Minibinder mutations against adenylate kinase

The target was adenylate kinase from a Bacteroidota bacterium.

Target sequence: MQVLLMMGPPGAGKGTQARRLIEEYGWAYLATGDLLRQEIQAGTPLGQNIQALVESGKLIPDELIVSLVEKQLQEGQTYLLDGFPRTVGQAEALEALLRRKNARLLGVLFLDVPQEVLLERIAGRAQAENRADDNLSVFRIRLEEYRQKTLPLVSYYEKKGLLRKVNGVGSIEEVHRRLKAKVEELLTQA

Starting binder sequence: EERVRRILEEARRIAERVKRFAKREAPEVTDWSFELEHFEEDFYVSVSFEYGGKEHPFFVFFEASEIDLLQNYLMLDFREAIEKSQ

Here is the predicted structure of the unmutated complex.
């Protein structure tokens, strides 16, 4: 059993590309937010615990999220995991889980899109929606904050040799072909 | 379009809940405001509040699939902001 991660800045098209990969390879999609909602709706003891945490304003601990992912992992499946990890601490928790399940992190695909390209995409939308250019200055700051917050996580996977940067500039089809090529590399190196 | 609208509506409700939790956790918090934006299926919440005589802006990015984690992200960033002020 194998797990794949995707990373990338806001506006990089990560969701669109993830859906294409899932469709092409027949992978299972695990969104941790969906797992939380499903567990609460099922009324399990874990779901009741999650609901109590949410209603009291307490944080959902990483171990609880790991438990939800663990319940879904089956032999002979490849998973694209979404919504987790977002921190080095969470990445370490994921590693421990995969070790316990004799599972492998296939890799981390990072959609590499220059900040100016992201801003151009947003500027085009903003003009169509009659938004002020002041929003672009704020968004530039937010993109830099996002990059700084994710840098430790990117470094974590890069040091482990698991990170694969993929040029995210181009059509949906062009980017998909590049992602597919990296996936094929990862599958071969396995 | 309808999916984006639903996510924005739920995110607003969550942000209002977080406002209440934040003020309960730190009663000195004032001038809490937030703004929701999106680009395609990428969403973000900008929050600003006053604490200890200082303004604390923070920003949370999330995808539609992460809507049920949004409260957790917002509370974590709020607590980090408070911790840094102490």

All structures and binding outcomes here were computed predictions, and none was checked by experiment.

The first design combined Phe21Leu with Glu37Phe and was predicted to perform far worse than the starting binder, which served as the template. In the binder's first helix, Phe21 had rested against target Glu55, Ser56 and Gly57, whereas the smaller leucine reached only Gly57. On the first strand, Glu37 had formed a salt bridge with target Arg131, and phenylalanine found no lasting partner. This design alone could not separate the two losses.

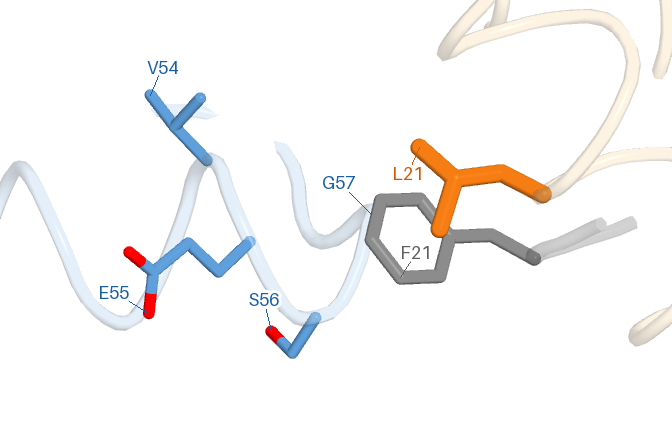
Phe21Leu beside target Val54, Glu55, Ser56 and Gly57, with the old side chain gray, the new one orange and target residues blue. Only one of the repeated predictions is pictured each time, with dashes for its possible hydrogen bonds; some don't hold up in repeat predictions, and the text doesn't count them.

Once Asn72Ser was introduced, predicted binding became weaker than the template's. Asn72, in the binder's second helix, had lain against target Leu59 and Ile60 and hydrogen-bonded to the Ile60 backbone. Serine only grazed that loop, probably because it was too short, and contacts gained elsewhere did not compensate.

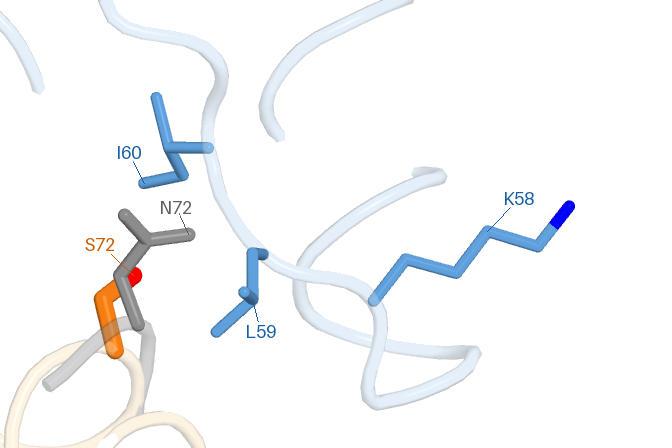
Asn72Ser beside target Lys58, Leu59 and Ile60.

Glu37Gln was an affinity-neutral mutation in the modelled complex. The uncharged glutamine gave up the salt bridge to target Arg131 and only brushed Asn135, while binder Glu80 gained a bridge to target Lys149. The Arg131 pairing thus seemed dispensable, suggesting that the first design had suffered from losing Phe21 or from placing phenylalanine at position 37.

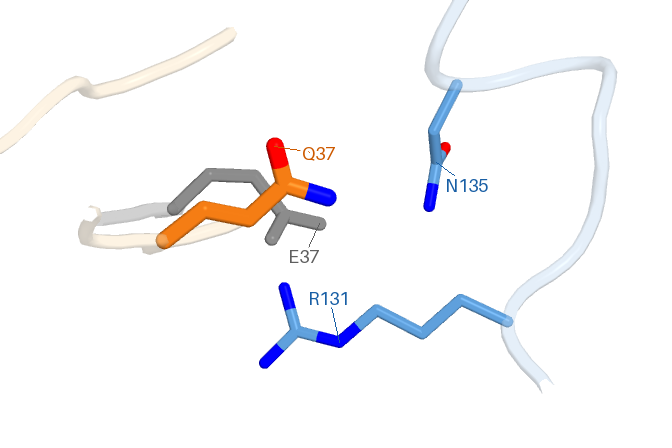
Glu37Gln with target Arg131 and Asn135.

The design carrying Glu10Asp and Asn72Asp was no different from the template in predicted binding. In the binder's first helix, Asp10 kept the salt bridge to target Arg37. Binder Asp72 still touched target Leu59 and hydrogen-bonded to the Ile60 backbone. Aspartate is about the size of asparagine, which may explain why it held a bond that serine had lost.

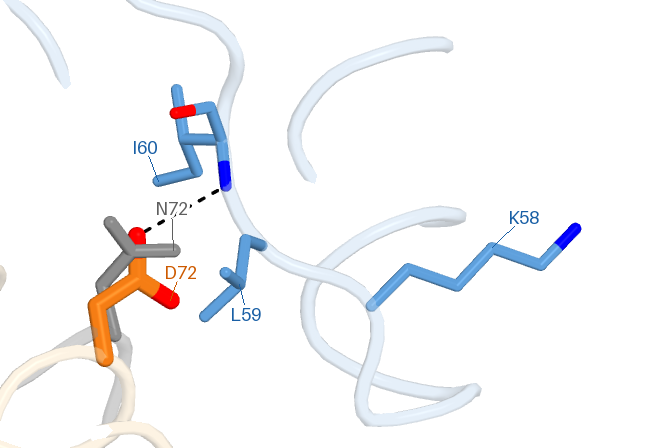
Asn72Asp beside target Lys58, Leu59 and Ile60.

There was reason to expect that Leu69Gln made binding far weaker than the template's. From the binder's second helix, Leu69 had nestled among target Thr32, Gly33, Leu36 and Gly83. Glutamine replaced that packing with a hydrogen bond to Thr32, probably a poor return for placing a polar amide where a hydrophobic side chain had fitted. Binder Phe21 also lost contact with target Glu55, and binder Glu41 with target Arg19.

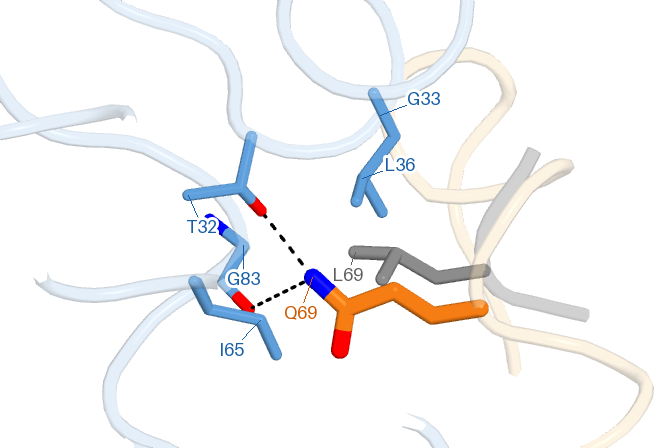
Leu69Gln among target Thr32, Gly33, Leu36, Ile65 and Gly83.

The predicted interface for Glu41Asp was about as good as the template's. This binder loop residue formed a salt bridge with target Arg19 in both forms, so the shorter acid apparently had enough reach.

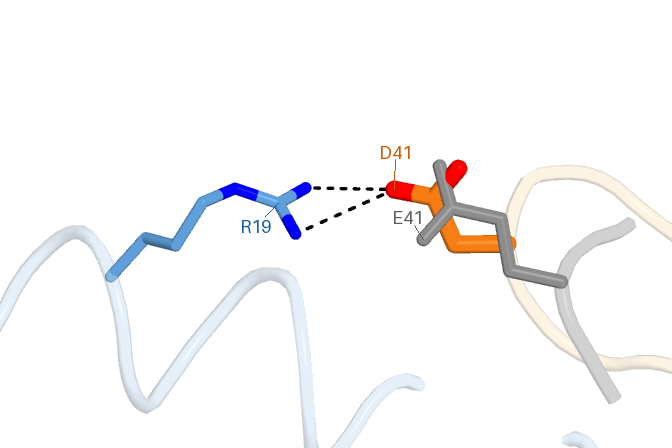
Glu41Asp with target Arg19.

Against the target, the design with Phe21Tyr and Glu63Ile was predicted to perform on a par with the template. Tyrosine preserved the ring's packing and added hydrogen bonds to the backbone of target Val54 and Glu55. In a binder loop, isoleucine exchanged a salt bridge with target Lys14 for packing against it, and removed a negative charge near target Asp82. The mutations may each have been neutral or may have cancelled out.

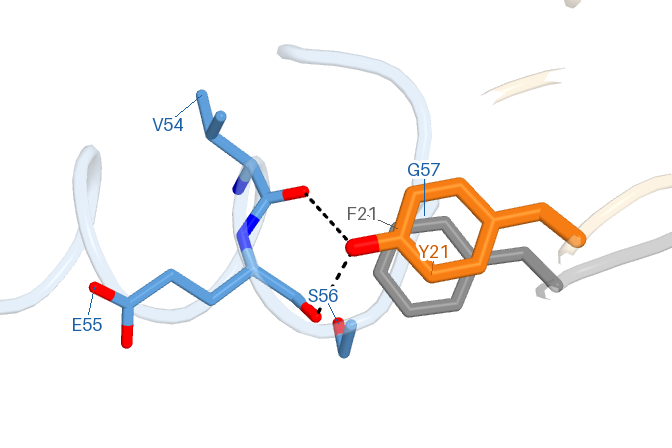
Phe21Tyr beside target Val54, Glu55, Ser56 and Gly57.

With Asp68Pro in place, the binder was predicted to bind more tightly than the template. Asp68, early in the binder's second helix, had formed a salt bridge with target Arg37 but sat close to the like-charged Asp34. Proline kept the packing against target Gly33 and Arg37 and extended it to Leu36. Less repulsion and more nonpolar contact plausibly outweighed the lost bridge and the hydrogen bonds lost elsewhere. This design became the template.

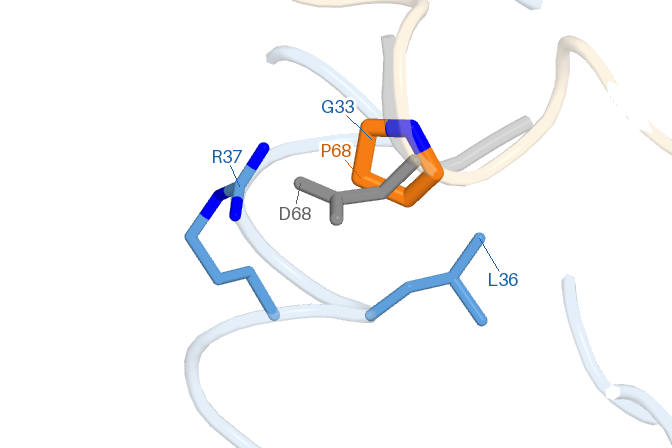
Asp68Pro against target Gly33, Leu36 and Arg37.

In the new template, Pro68Gly was computed to reduce affinity. Having no side chain, glycine scarcely met target Gly33, Leu36 and Arg37, and it may also have loosened the helix. Since both residues are uncharged, proline seemed to contribute more than simply removing an acid.

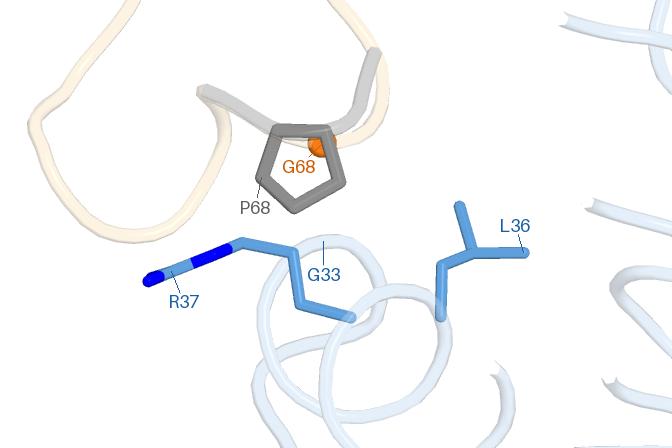
Pro68Gly against target Gly33, Leu36 and Arg37.

The design pairing Tyr44Phe with Ser65His was a stronger predicted binder than the template. On the binder's second strand, Tyr44 had contacted target Phe139, and phenylalanine reached Pro10 and Arg142 as well. In the second helix, Ser65 had hardly engaged the target, whereas the larger histidine lay against target Ala31 and Asp82 and hydrogen-bonded to the Gly33 backbone. Fuller packing at either site could explain the gain, which came despite binder Glu10 losing its bridge to target Arg37. Both mutations were carried into the template.

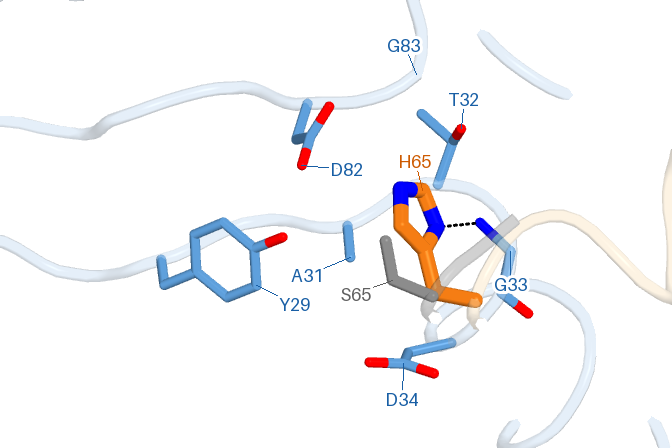
Ser65His among target Tyr29, Ala31, Gly33, Asp34 and Asp82.

Pro68Gly, tried on this updated template, was again expected to weaken binding. The packing against target Gly33, Leu36 and Arg37 faded as before, and binder His65 traded its hydrogen bond to target Gly33 for one to Asp82. A new contact between binder Ile67 and target Arg37 apparently could not replace the proline ring.

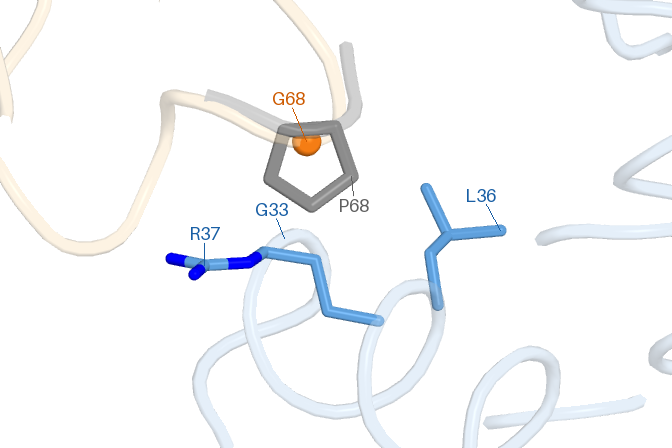
Pro68Gly beside target Gly33, Leu36 and Arg37.

For Asp42Thr, the modelled interface roughly equalled the template's. On the binder's second strand, threonine stayed against target Pro10 but dropped the hydrogen bond to the Gly11 backbone. Either that bond mattered little, or a new salt bridge from binder Glu37 to target Arg142 offset it.

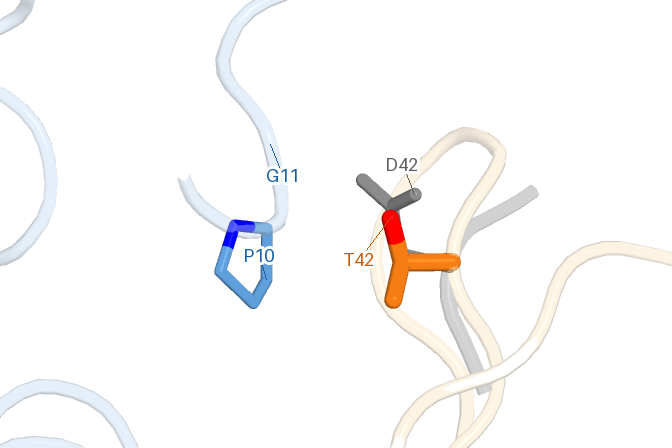
Asp42Thr with target Pro10 and Gly11.

The design with Glu66Asn and Pro68Lys performed worse than the template in the predictions. In the binder's second helix, Asn66 gave up the salt bridge to target Arg86 and bonded to the Gly33 backbone, which binder His65 released. Lysine covered the same target residues as proline but lacked its rigidity and brought a positive charge near target Arg37. Either mutation could have been responsible.

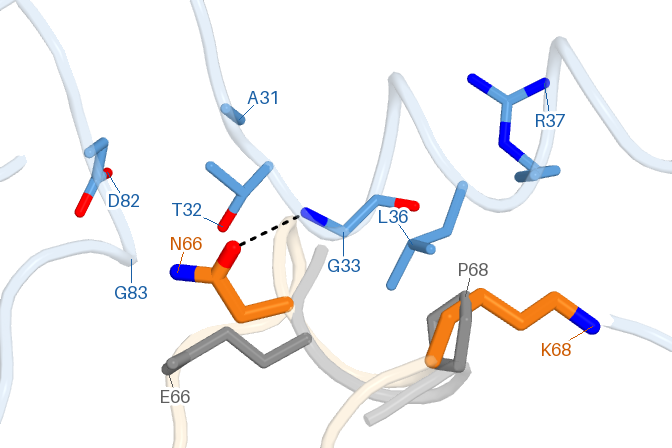
Glu66Asn and Pro68Lys among target Ala31, Gly33, Leu36, Arg37 and Gly83.

After Phe59Ile was introduced, predicted binding was neither tighter nor weaker than the template's. On the binder's third strand, isoleucine retained the packing against target Arg142 and Glu145, and its backbone still hydrogen-bonded to target Lys149. An aromatic ring seemed unnecessary here.

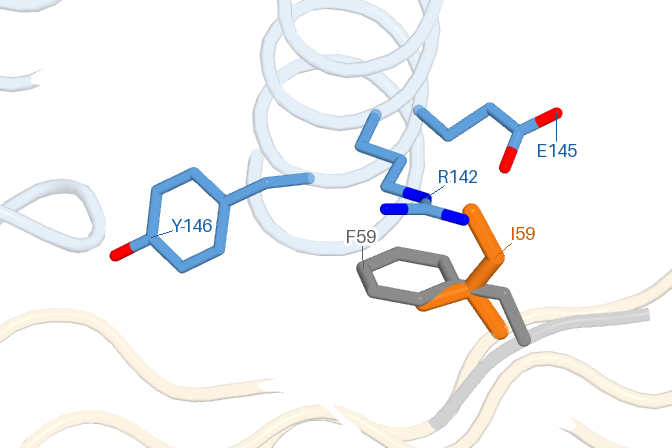
Phe59Ile beside target Arg142, Glu145 and Tyr146.

Glu66Asp left the computed affinity about level with the template's. The shorter acid kept the salt bridge to target Arg86, consistent with charge mattering more than length. Binder His65 again swapped its hydrogen bond from target Gly33 to Asp82, so that shift alone was unlikely to explain the earlier Pro68Gly result.

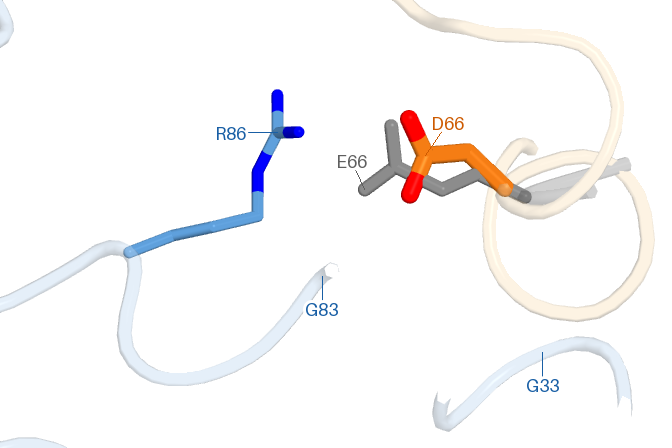
Glu66Asp with target Gly33, Gly83 and Arg86.

The His38Asn design was much the same as the template in predicted binding. Both side chains, on the binder's first strand, only skimmed target Arg131, so there was apparently little to lose.

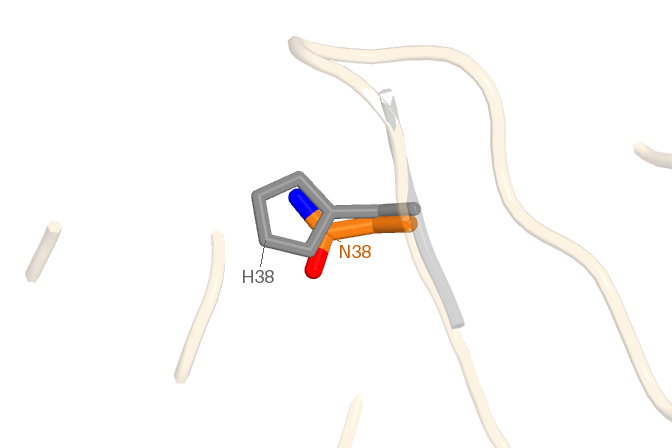
His38Asn, with no target residue close enough to be drawn.

Ser46Thr together with Pro68Gly was expected to make binding weaker than the template's. On the binder's second strand, Ser46 had hydrogen-bonded to target Arg142, while threonine held no stable contact. Glycine once more left target Gly33, Leu36 and Arg37 largely uncovered. Because Pro68Gly had been unfavorable alone, the effect of Ser46Thr remained unresolved.

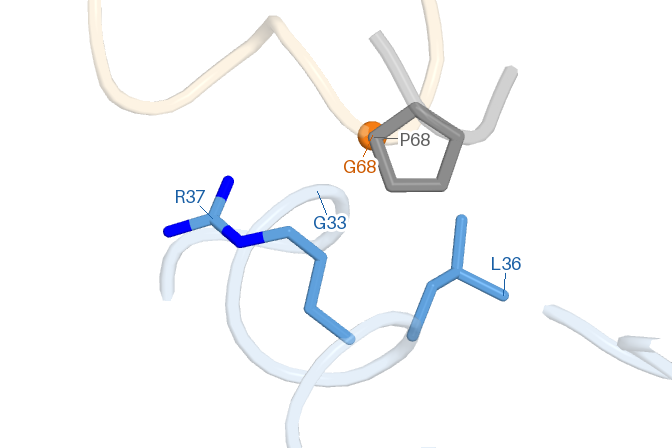
Pro68Gly next to target Gly33, Leu36 and Arg37.

The best design overall carried Tyr44Phe, Ser65His and Asp68Pro. It was predicted to bind far better than the starting binder, and its interface was modelled with confidence.

Final binder sequence: EERVRRILEEARRIAERVKRFAKREAPEVTDWSFELEHFEEDFFVSVSFEYGGKEHPFFVFFEAHEIPLLQNYLMLDFREAIEKSQ

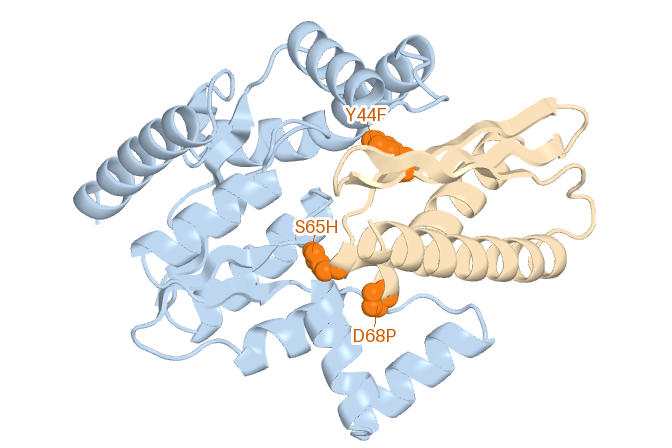
The final complex, with the target pale blue, the binder pale orange and the side chains of Tyr44Phe, Ser65His and Asp68Pro as orange spheres.

The predictions favored close nonpolar packing between the binder's second helix and target Gly33, Leu36 and Arg37, with proline at binder position 68 and leucine at 69. Along the same helix, they favored an asparagine-sized residue at 72 to reach the target's Ile60 backbone, and accepted either acid at 66 opposite target Arg86. Histidine at 65 and phenylalanine at 44 were favored as a pair, and an aromatic ring at 21 appeared preferable beside target Ser56 and Gly57. Binder Phe39 and Phe61 also lay in the interface, against target Ile122 and Tyr146 respectively, but were never varied.

Binder positions 38, 41, 42 and 59 tolerated the substitutions tried, as 37 did glutamine, without predicted gain. The clearest things to avoid were polar glutamine at 69, glycine at 68 and a short serine at 72. An acid at 68, close to target Asp34, was also less favored than proline, even though it made a salt bridge.